# Side-chain swaps in a minibinder against a glutamine amidotransferase-related protein

The target was a glutamine amidotransferase-related protein from Spirochaetales, or possibly one domain of it.

Target sequence: MLRFAVVDFGIKRSIIAELYKRNVAVTLFPPCVQAAEILGSGCDAMLLSNGPGDPAQLTDAVAMAKEVMALMPVFGICLGHQLITWALGGRTQKMKYGHHGGNHPVIDLRTNACFVTSQNHLYASQEDSLPPVVAVWLRNANDNSIEGLYHTTLPIRCVQFHPEASPGPQDATGIFDVFIQTVQEHKA

Starting minibinder sequence: RVIIILAEVDEDGDTVTVVTDDGEELTVPMSYYFKLREGLNTEEFQEKLKEIHKKYMKLLEEEKQ

Folding the sequences together gives this model.
Amino acid sequence: MLRFAVVDFGIKRSIIAELYKRNVAVTLFPPCVQAAEILGSGCDAMLLSNGPGDPAQLTDAVAMAKEVMALMPVFGICLGHQLITWALGGRTQKMKYGHHGGNHPVIDLRTNACFVTSQNHLYASQEDSLPPVVAVWLRNANDNSIEGLYHTTLPIRCVQFHPEASPGPQDATGIFDVFIQTVQEHKA
Amino acid sequence: RVIIILAEVDEDGDTVTVVTDDGEELTVPMSYYFKLREGLNTEEFQEKLKEIHKKYMKLLEEEKQ
């Protein structure tokens, strides 16, 4: 019943599969898509995919995301998390070593649930650059870095890790259920 | 050339319907979408996409009967 507009910056096929498992229809858009095309698509939410590159240099995508998130739910994964950081007025910083591999523990700050994640990124959101309307959702249990953000009043959530590539049993794929619940609550 | 402006994933999750910049709709396996994204766009590959689309449409008609 729900339809996500998914912007393909280099999307992993498993992200599409996880949405399909949850009966979410997917419309894929190229990375150069304009906000008007997303807003006119009839989709219930936008998902910004994983992909390569420095989020600070993807200024057209950041501007598009900023425009869309004013009017509908927006979610982000990996690169998408970083793009949302910039769209909300925050900044990213290149990490000395980055996060790589399938053994990165993450804590949900609201529930204290802990789960193991797969990560592959060199940029992280700078916490001191975030405006007050942006809250930390998830943290890396080892180095306390930001692993997920949400907007306190708008239906915007994003994660830095790859929930589609969960290394533990049923740990990280529940993020897709949170995205869907966010859309359902927004429409209610 | 096939220049994808959007693509819709079918209900079975295995095929996509791509919409080109000249308004054509081609239904192809998901693997071909990812090949186009990786830059494979020869005349031979585009002809193959159209052949696969026609075969898929024929199979859909047969299933409805």
């Amino acid at each position: 019943m729900l339809r996500f507009a998914v912007v393909d910056f280099g999307i992993k096929r498993s992200i599409i599969a996880e949405l399909y498992k949850r009966n979410v229809a997917v419309t894929l858009f190229p990375p150069c898509v304009q906000a008007a095309e997303i807003l006119g698509s009839g989709c219930d939410a936008m998902l910004l995919s994983n992909g390569p590159g420095d989020p600070a240099q993807l200024t057209d995508a950041v501007a598009m995301a900023k425009e869309v998130m004013a009017l509908m739910p927006v979610f982000g994964i990996c690169l998408g998390h970083q793009l949302i950081t910039w769209a909300l007025g925050g900044r990213t910083q290149k990490m000395k070593y980055g996060h790589h591999g399938g053994n990165h523990p993450v804590i949900d700050l609201r529930t204290n649930a802990c789960f193991v994640t797969s990560q592959n990124h060199l940029y992280a959101s700078q916490e001191d650059s975030l405006p007050p309307v942006v809250a930390v959702w998830l943290r890396n249990a080892n180095d306390n870095s930001i692993e997920g953000l949400y907007h306190t009043t708008l239906p915007i959530r994003c994660v830095q890790f790859h929930p589609e590539a969960s290394p533990g049993p049923q740990d990280a794929t529940g993020i897709f259920d949170v995205f869907i619940q966010t859309v359902q609550e927004h429409k209610a | 050339r096939v220049i994808i402006i959007l693509a819709e994933v079918d209900e079975d999750g295995d095929t996509v319907t791509v919409v080109t910049d000249d308004g054509e709709e081609l239904t192809v396996p998901m693997s071909y979408y990812f090949k186009l994204r990786e830059g494979l766009n020869t005349e031979e590959f585009q002809e193959k996409l159209k052949e696969i689309h026609k075969k898929y449409m024929k199979l859909l008609e047969e299933e409805k009967q």

All structures and outcomes described here were predicted by computation, and none was measured experimentally.

1. The first step applied Ala7Arg/Phe34Leu to the starting design, which served as the parent sequence. Ala7, in the binder's first strand, formed a backbone hydrogen bond with target Leu28 and rested against it, while Phe34, in the binder's helix, lay against target Arg13 and Ile16. The predicted change in binding was a decrease, and the parent sequence was kept. The variant could not be placed reliably on the target, so its contacts were unknown. Arginine may have been too large for the alanine's site, and leucine may have covered less surface than the ring, but the pair did not separate these possibilities.

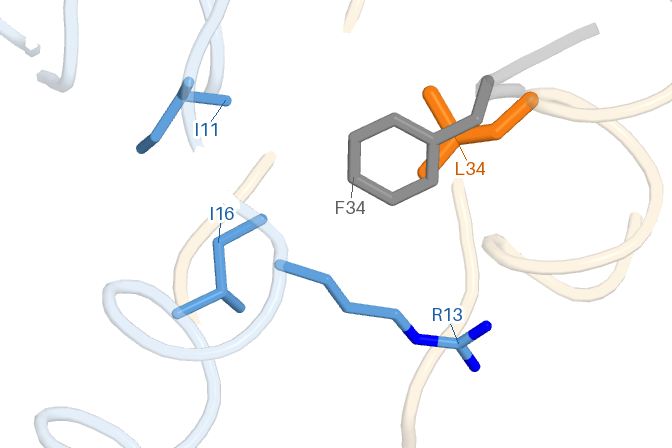
Phe34Leu near target Ile11, Arg13 and Ile16, with the variant laid onto the earlier pose; in the close-ups the old side chain is gray, the new one orange and target residues blue. These views use one predicted model apiece and draw its polar contacts as dashes; only those that persist from model to model count as bonds in the text.

2. The next step combined Ala7Gly/Tyr33Ser. Like Ala7, the helix residue Tyr33 leaned on target Leu28, and it also formed a hydrogen bond with target Asp8. For this pair, predicted binding to the target was lower, and neither swap was retained. Again no dependable arrangement of the complex emerged. Both swaps removed nonpolar surface beside Leu28, and glycine tends to destabilize strands, so either could have contributed.

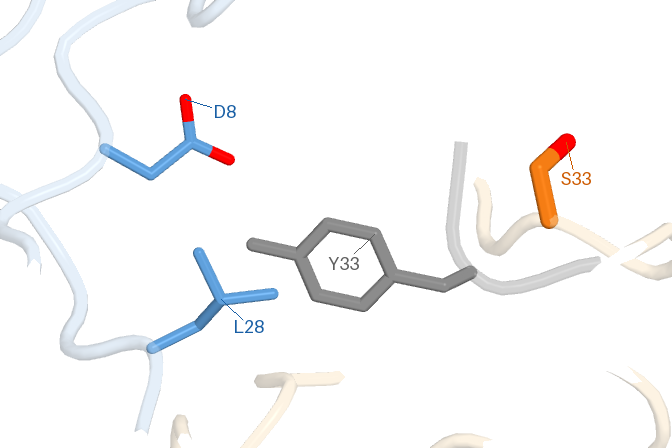
Tyr33Ser beside target Asp8 and Leu28, with the variant laid onto the earlier pose.

3. Tyr33Ile was tested alone, replacing the ring that touched target Leu28 and the hydroxyl available to target Asp8. This swap worsened predicted binding and was discarded. The binder's position on the target became uncertain. Isoleucine is hydrophobic, but it is shorter than tyrosine and has no side-chain hydrogen-bonding group. The starting design therefore seemed to need the tyrosine's reach, shape or hydroxyl, which would also fit the result with serine.

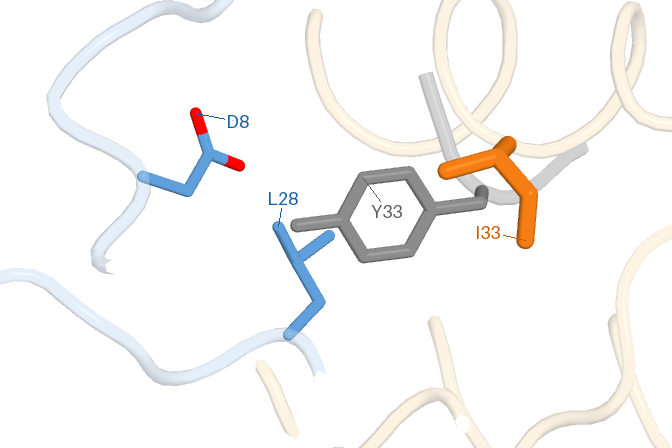
Tyr33Ile with target Asp8 and Leu28.

4. Phe34Leu was then made by itself, at the helix position facing target Arg13 and Ile16. The computed effect on binding was a decrease, leaving the parent sequence unchanged. No trustworthy bound structure was obtained. A flat aromatic ring can lie along an arginine side chain while also meeting an aliphatic neighbour, and leucine probably offered too little of that surface. This swap alone could thus account for the outcome of step 1, leaving the effect of Ala7Arg unresolved.

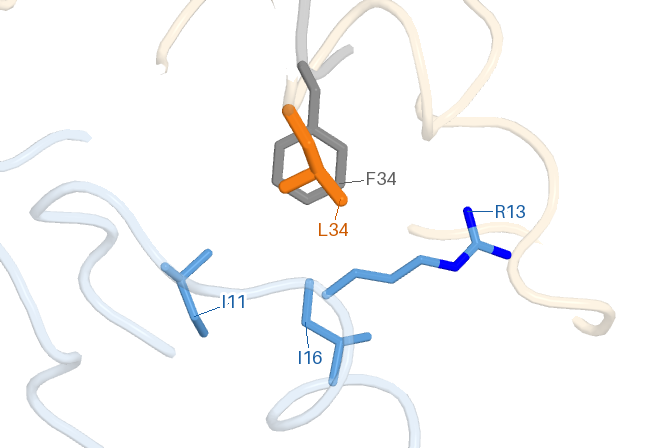
Phe34Leu with target Ile11, Arg13 and Ile16.

5. Ile5Lys/Leu6Lys/Val9Ile altered three positions in the binder's first strand. Ile5 had grazed target Phe29 and Pro30, Leu6 had lain across target Thr27 and Phe29, and Val9 had touched target Ile16 and Val26 while pairing with the Val26 backbone. For this variant, predicted binding was much higher, and it became the parent sequence. Ile9 kept the valine's contacts, extended to target Tyr20 and Leu28, and gained backbone hydrogen bonds to target Arg3 and Tyr20. Lys6 still covered Thr27 and Phe29, while Lys5 remained marginal, now also brushing target Glu37. Nearby, binder Glu8 met target Arg3, and the backbone of binder Asp10 bonded to target Tyr20. The helix lost three interactions: Met30 with target Arg13, the Tyr33 hydrogen bond to target Asp8, and Arg37 with target Gly10. Fuller occupation of the hydrophobic patch by isoleucine was a plausible explanation, although no swap was isolated.

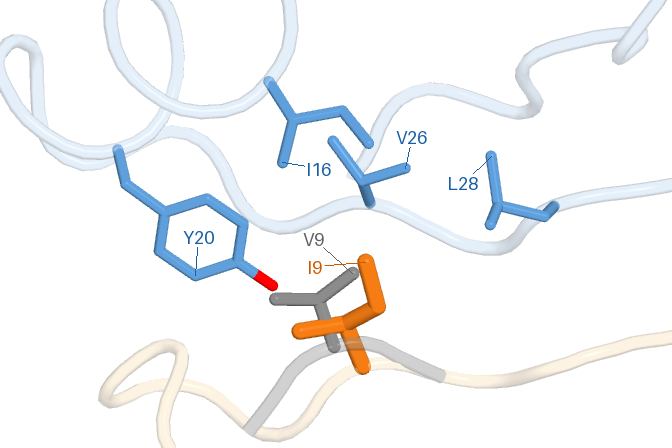
Val9Ile among target Ile16, Tyr20, Val26 and Leu28.

6. Ala7Ser/Ser31Lys paired a swap at the strand residue bonded to target Leu28 with one at a helix residue that only skimmed target Arg13. Together they improved predicted binding, and both were carried forward. Ser7 preserved the backbone hydrogen bond and the contact with Leu28, whereas Lys31 made no lasting contact with the target. Serine was evidently small enough for the site, but the contacts did not explain the gain or show which swap produced it.

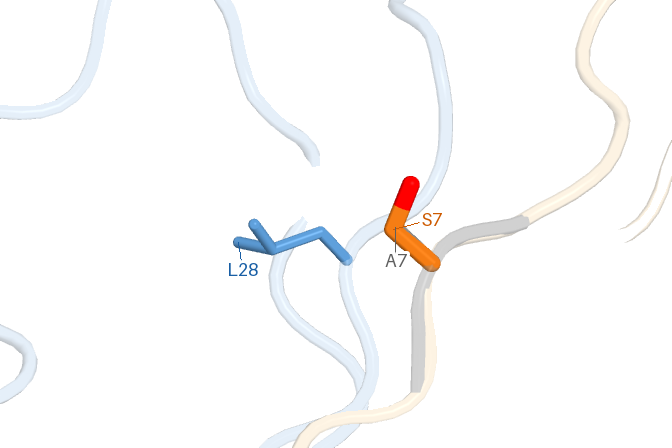
Ala7Ser next to target Leu28.

7. Glu8Leu replaced a binder strand residue that lay against target Arg3 and formed a salt bridge with it. The predicted change in binding was essentially none, so the parent sequence retained its glutamate. Leu8 still touched Arg3, though the salt bridge was necessarily gone. The charge pair may have contributed little, as is common near solvent, or nonpolar contact with the arginine may have compensated for it.

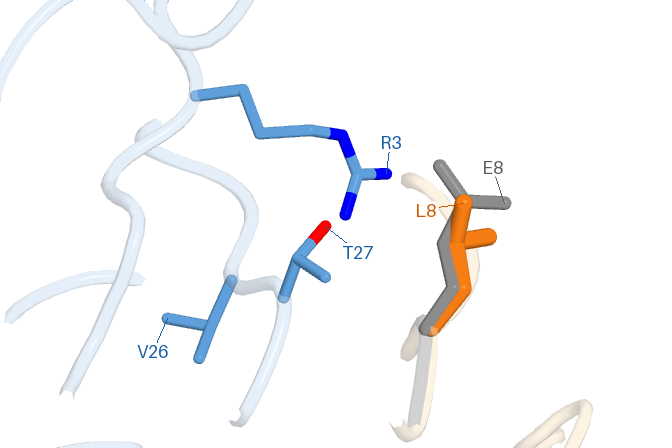
Glu8Leu with target Arg3, Val26 and Thr27.

8. Val16Ile lengthened a residue in the binder's second strand that had made no consistent contact with the target. For this swap, modelled binding was higher, and it entered the parent sequence. Binder Ile16 just reached target Leu28, while binder Ser7 ceased to rest against that residue but kept its backbone bond. The additional carbon may have filled space near Leu28 or supported the binder's own fold. So light a contact explained the gain only tentatively.

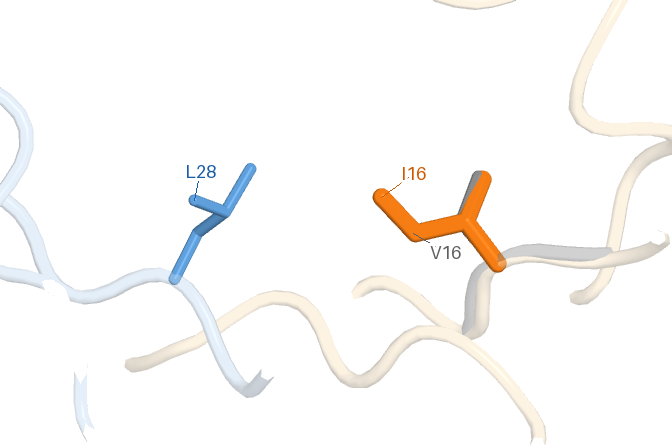
Val16Ile near target Leu28.

9. Asp10Tyr changed the loop residue just beyond the binder's first strand, whose backbone formed a hydrogen bond with target Tyr20. The swap weakened predicted binding and was not adopted. The binder settled in a different pose, in which Tyr10 had no persistent target contact. Because the original bond used the main chain, the bulky ring may have acted indirectly, by disturbing a loop shape that suited the smaller polar residue.

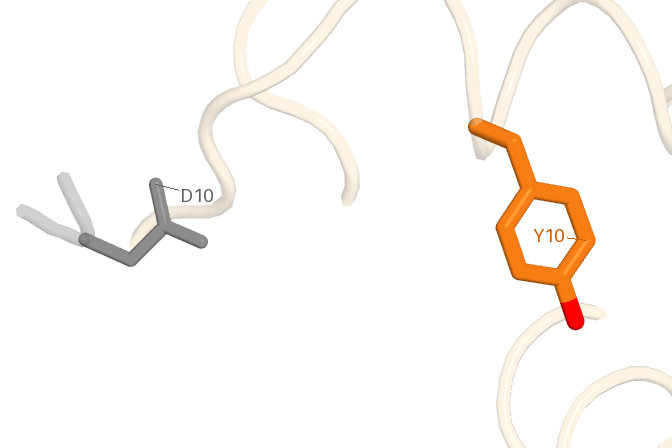
Asp10Tyr, with the old binder laid onto the new pose and no target residue near enough to be drawn.

10. Ile4Gln/Ile16Ala replaced two binder isoleucines with only glancing contacts: Ile4, in a loop, with target Pro30, and Ile16, in the second strand, with target Leu28. The computed change in binding was a decrease, and the parent sequence stood. The pose shifted, leaving Gln4 without a regular partner and Ala16 lightly touching target Tyr20, Val26 and Leu28. Loss of hydrophobic bulk at position 16 would be consistent with step 8, but the swap at position 4 could also have been responsible.

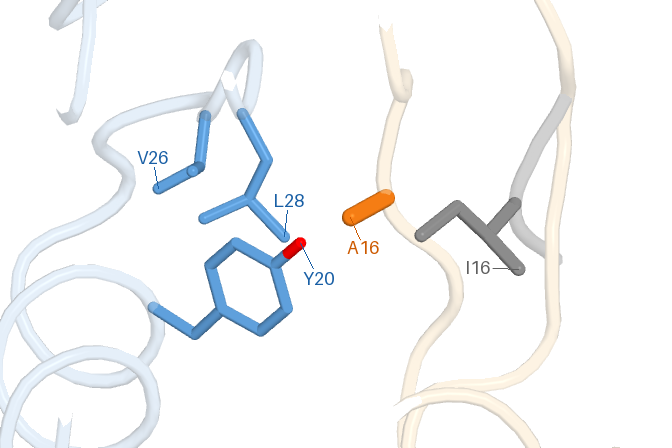
Ile16Ala with target Tyr20, Val26 and Leu28.

11. Val2Phe/Asp10Ser involved two binder loop positions. Val2 had no sustained contact with the target, and Asp10 supplied the backbone bond to target Tyr20. For this pair, predicted binding was higher, and both swaps joined the parent sequence. Phe2 likewise stayed out of the interface, and Ser10 maintained the bond to Tyr20. Taken with step 9, this suggested that position 10 accepted small polar residues and did not require a charge. The unchanged contacts left the gain unexplained and attributable to either swap.

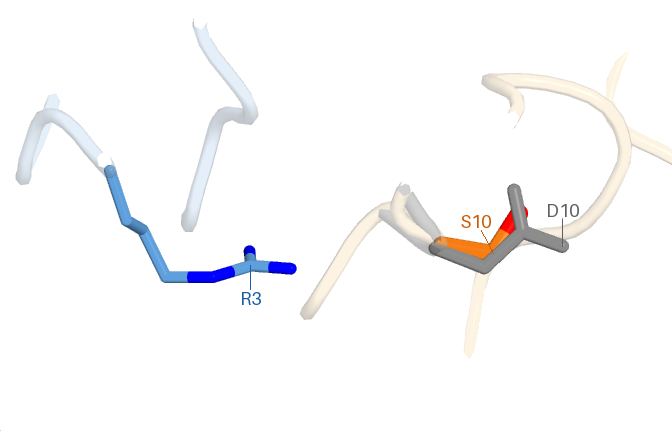
Asp10Ser shown with target Arg3.

12. Arg37Glu reversed the charge of the binder helix residue that formed a salt bridge with target Asp8. This swap greatly worsened predicted binding and was rejected. The model could no longer settle on a placement for the binder. The likely reason was electrostatic, since an attractive pair had been replaced by two carboxylates that would repel each other in the parent's arrangement.

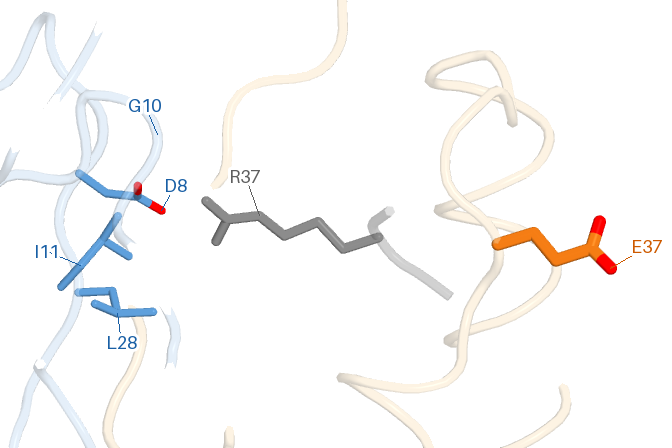
Arg37Glu near target Asp8, Gly10, Ile11 and Leu28, with the variant laid onto the earlier pose.

13. Ile9Lys/Gly13Trp changed one strand residue and one loop residue of the binder. Ile9 had been nestled against target Ile16, Tyr20 and Val26, with backbone bonds to target Arg3, Tyr20 and Val26, while Gly13 had only brushed Tyr20. The predicted change in binding was a large decrease, and neither swap was kept. The binder moved to another pose, where neither Lys9 nor Trp13 engaged the target consistently. Placing a charge in the hydrophobic patch was probably costly, though tryptophan could also have distorted or crowded the loop.

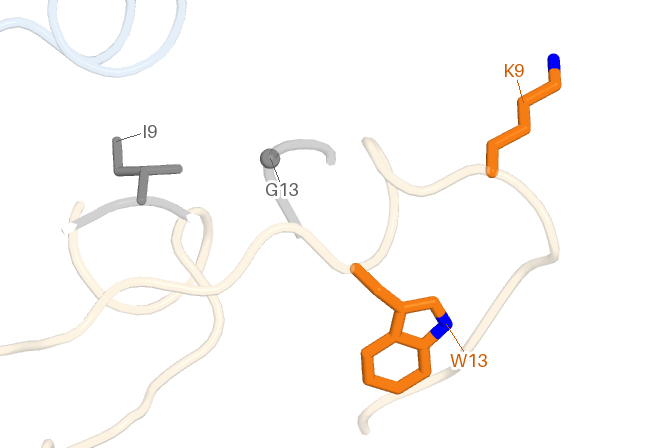
Ile9Lys/Gly13Trp, with the old binder laid onto the new pose and no target residue close enough to appear.

14. In Glu11Arg/Phe34Gln, the binder loop residue Glu11 had touched target Met1, and the helix residue Phe34 had by now come to cover target Ile11 as well as Arg13 and Ile16. For this variant, predicted binding was far lower, so the parent sequence was retained. Its position on the target could not be established. A polar amide would be a poor substitute for a ring beside two isoleucines, in keeping with step 4, but the charge reversal at position 11 may have shared the responsibility.

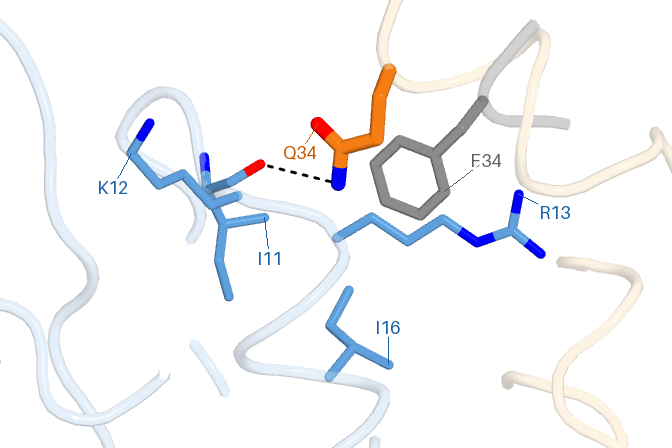
Phe34Gln with target Ile11, Lys12, Arg13 and Ile16.

15. Ser7Ile enlarged the binder strand residue whose backbone paired with target Leu28. The swap sharply reduced predicted binding and was not carried forward. Ile7 kept the backbone bond, but its surroundings rearranged. Binder Glu8 exchanged its contact with target Arg3 for one with Thr27, binder Ile9 reached target Leu28, and binder Tyr33 regained its hydrogen bond to target Asp8, while binder Phe34 lost target Ile11. The branched side chain may have been too bulky for a site that accommodated alanine and serine, and the added contacts evidently did not compensate.

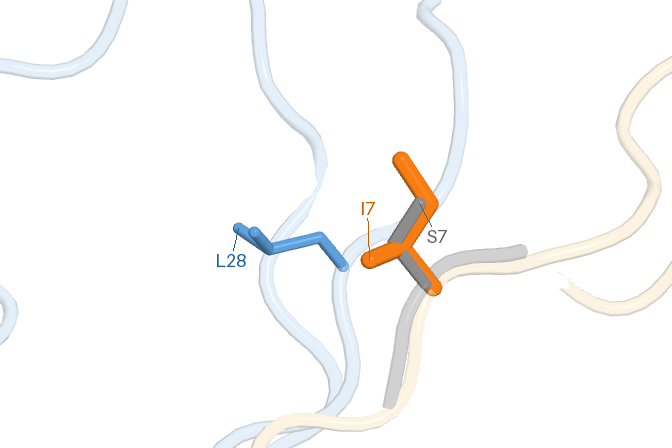
Ser7Ile beside target Leu28.

The best design overall was the one reached in step 11, carrying Val2Phe/Ile5Lys/Leu6Lys/Ala7Ser/Val9Ile/Asp10Ser/Val16Ile/Ser31Lys. Its interface was modelled with confidence, and its predicted binding was far better than that of the starting design.

Final minibinder sequence: RFIIKKSEISEDGDTITVVTDDGEELTVPMKYYFKLREGLNTEEFQEKLKEIHKKYMKLLEEEKQ

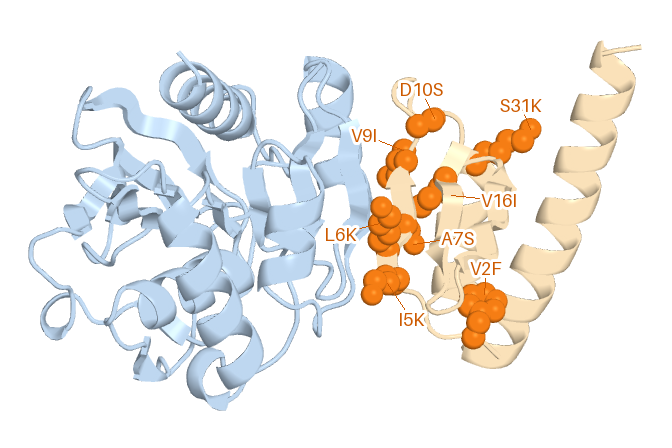
The whole final complex, with the target in pale blue, the binder in pale orange and side chains that differ from the start as orange spheres.

The predictions favored a binder that met this target with both a strand and a helix. The strand paired with the target backbone at Leu28 and Val26 through binder positions 7 and 9. Position 7 suited a small residue, serine or alanine, and position 9 a branched hydrophobic one, with isoleucine lying against target Ile16, Tyr20 and Val26 in the best design. A small polar residue at binder position 10 preserved the backbone bond to target Tyr20, and isoleucine was preferred to valine at binder position 16. There appeared to be more latitude at binder position 6, where leucine and lysine both covered target Thr27 and Phe29, and at position 8, where glutamate and leucine served about equally against target Arg3.

On the helix, the predictions favored an aromatic ring at position 34 over target Ile11, Arg13 and Ile16, and a positive charge at position 37 opposite target Asp8. Binder Glu38 added a salt bridge to target Arg13, although it was never varied. Tyr33 was preferred to isoleucine in the starting design, even though its hydrogen bond later proved dispensable. The changes the predictions most clearly argued against were an acid at binder position 37, bulk at positions 7 or 10 and loss of the ring at position 34. A charge at position 9 also appeared unfavorable, on the less direct evidence of a paired swap.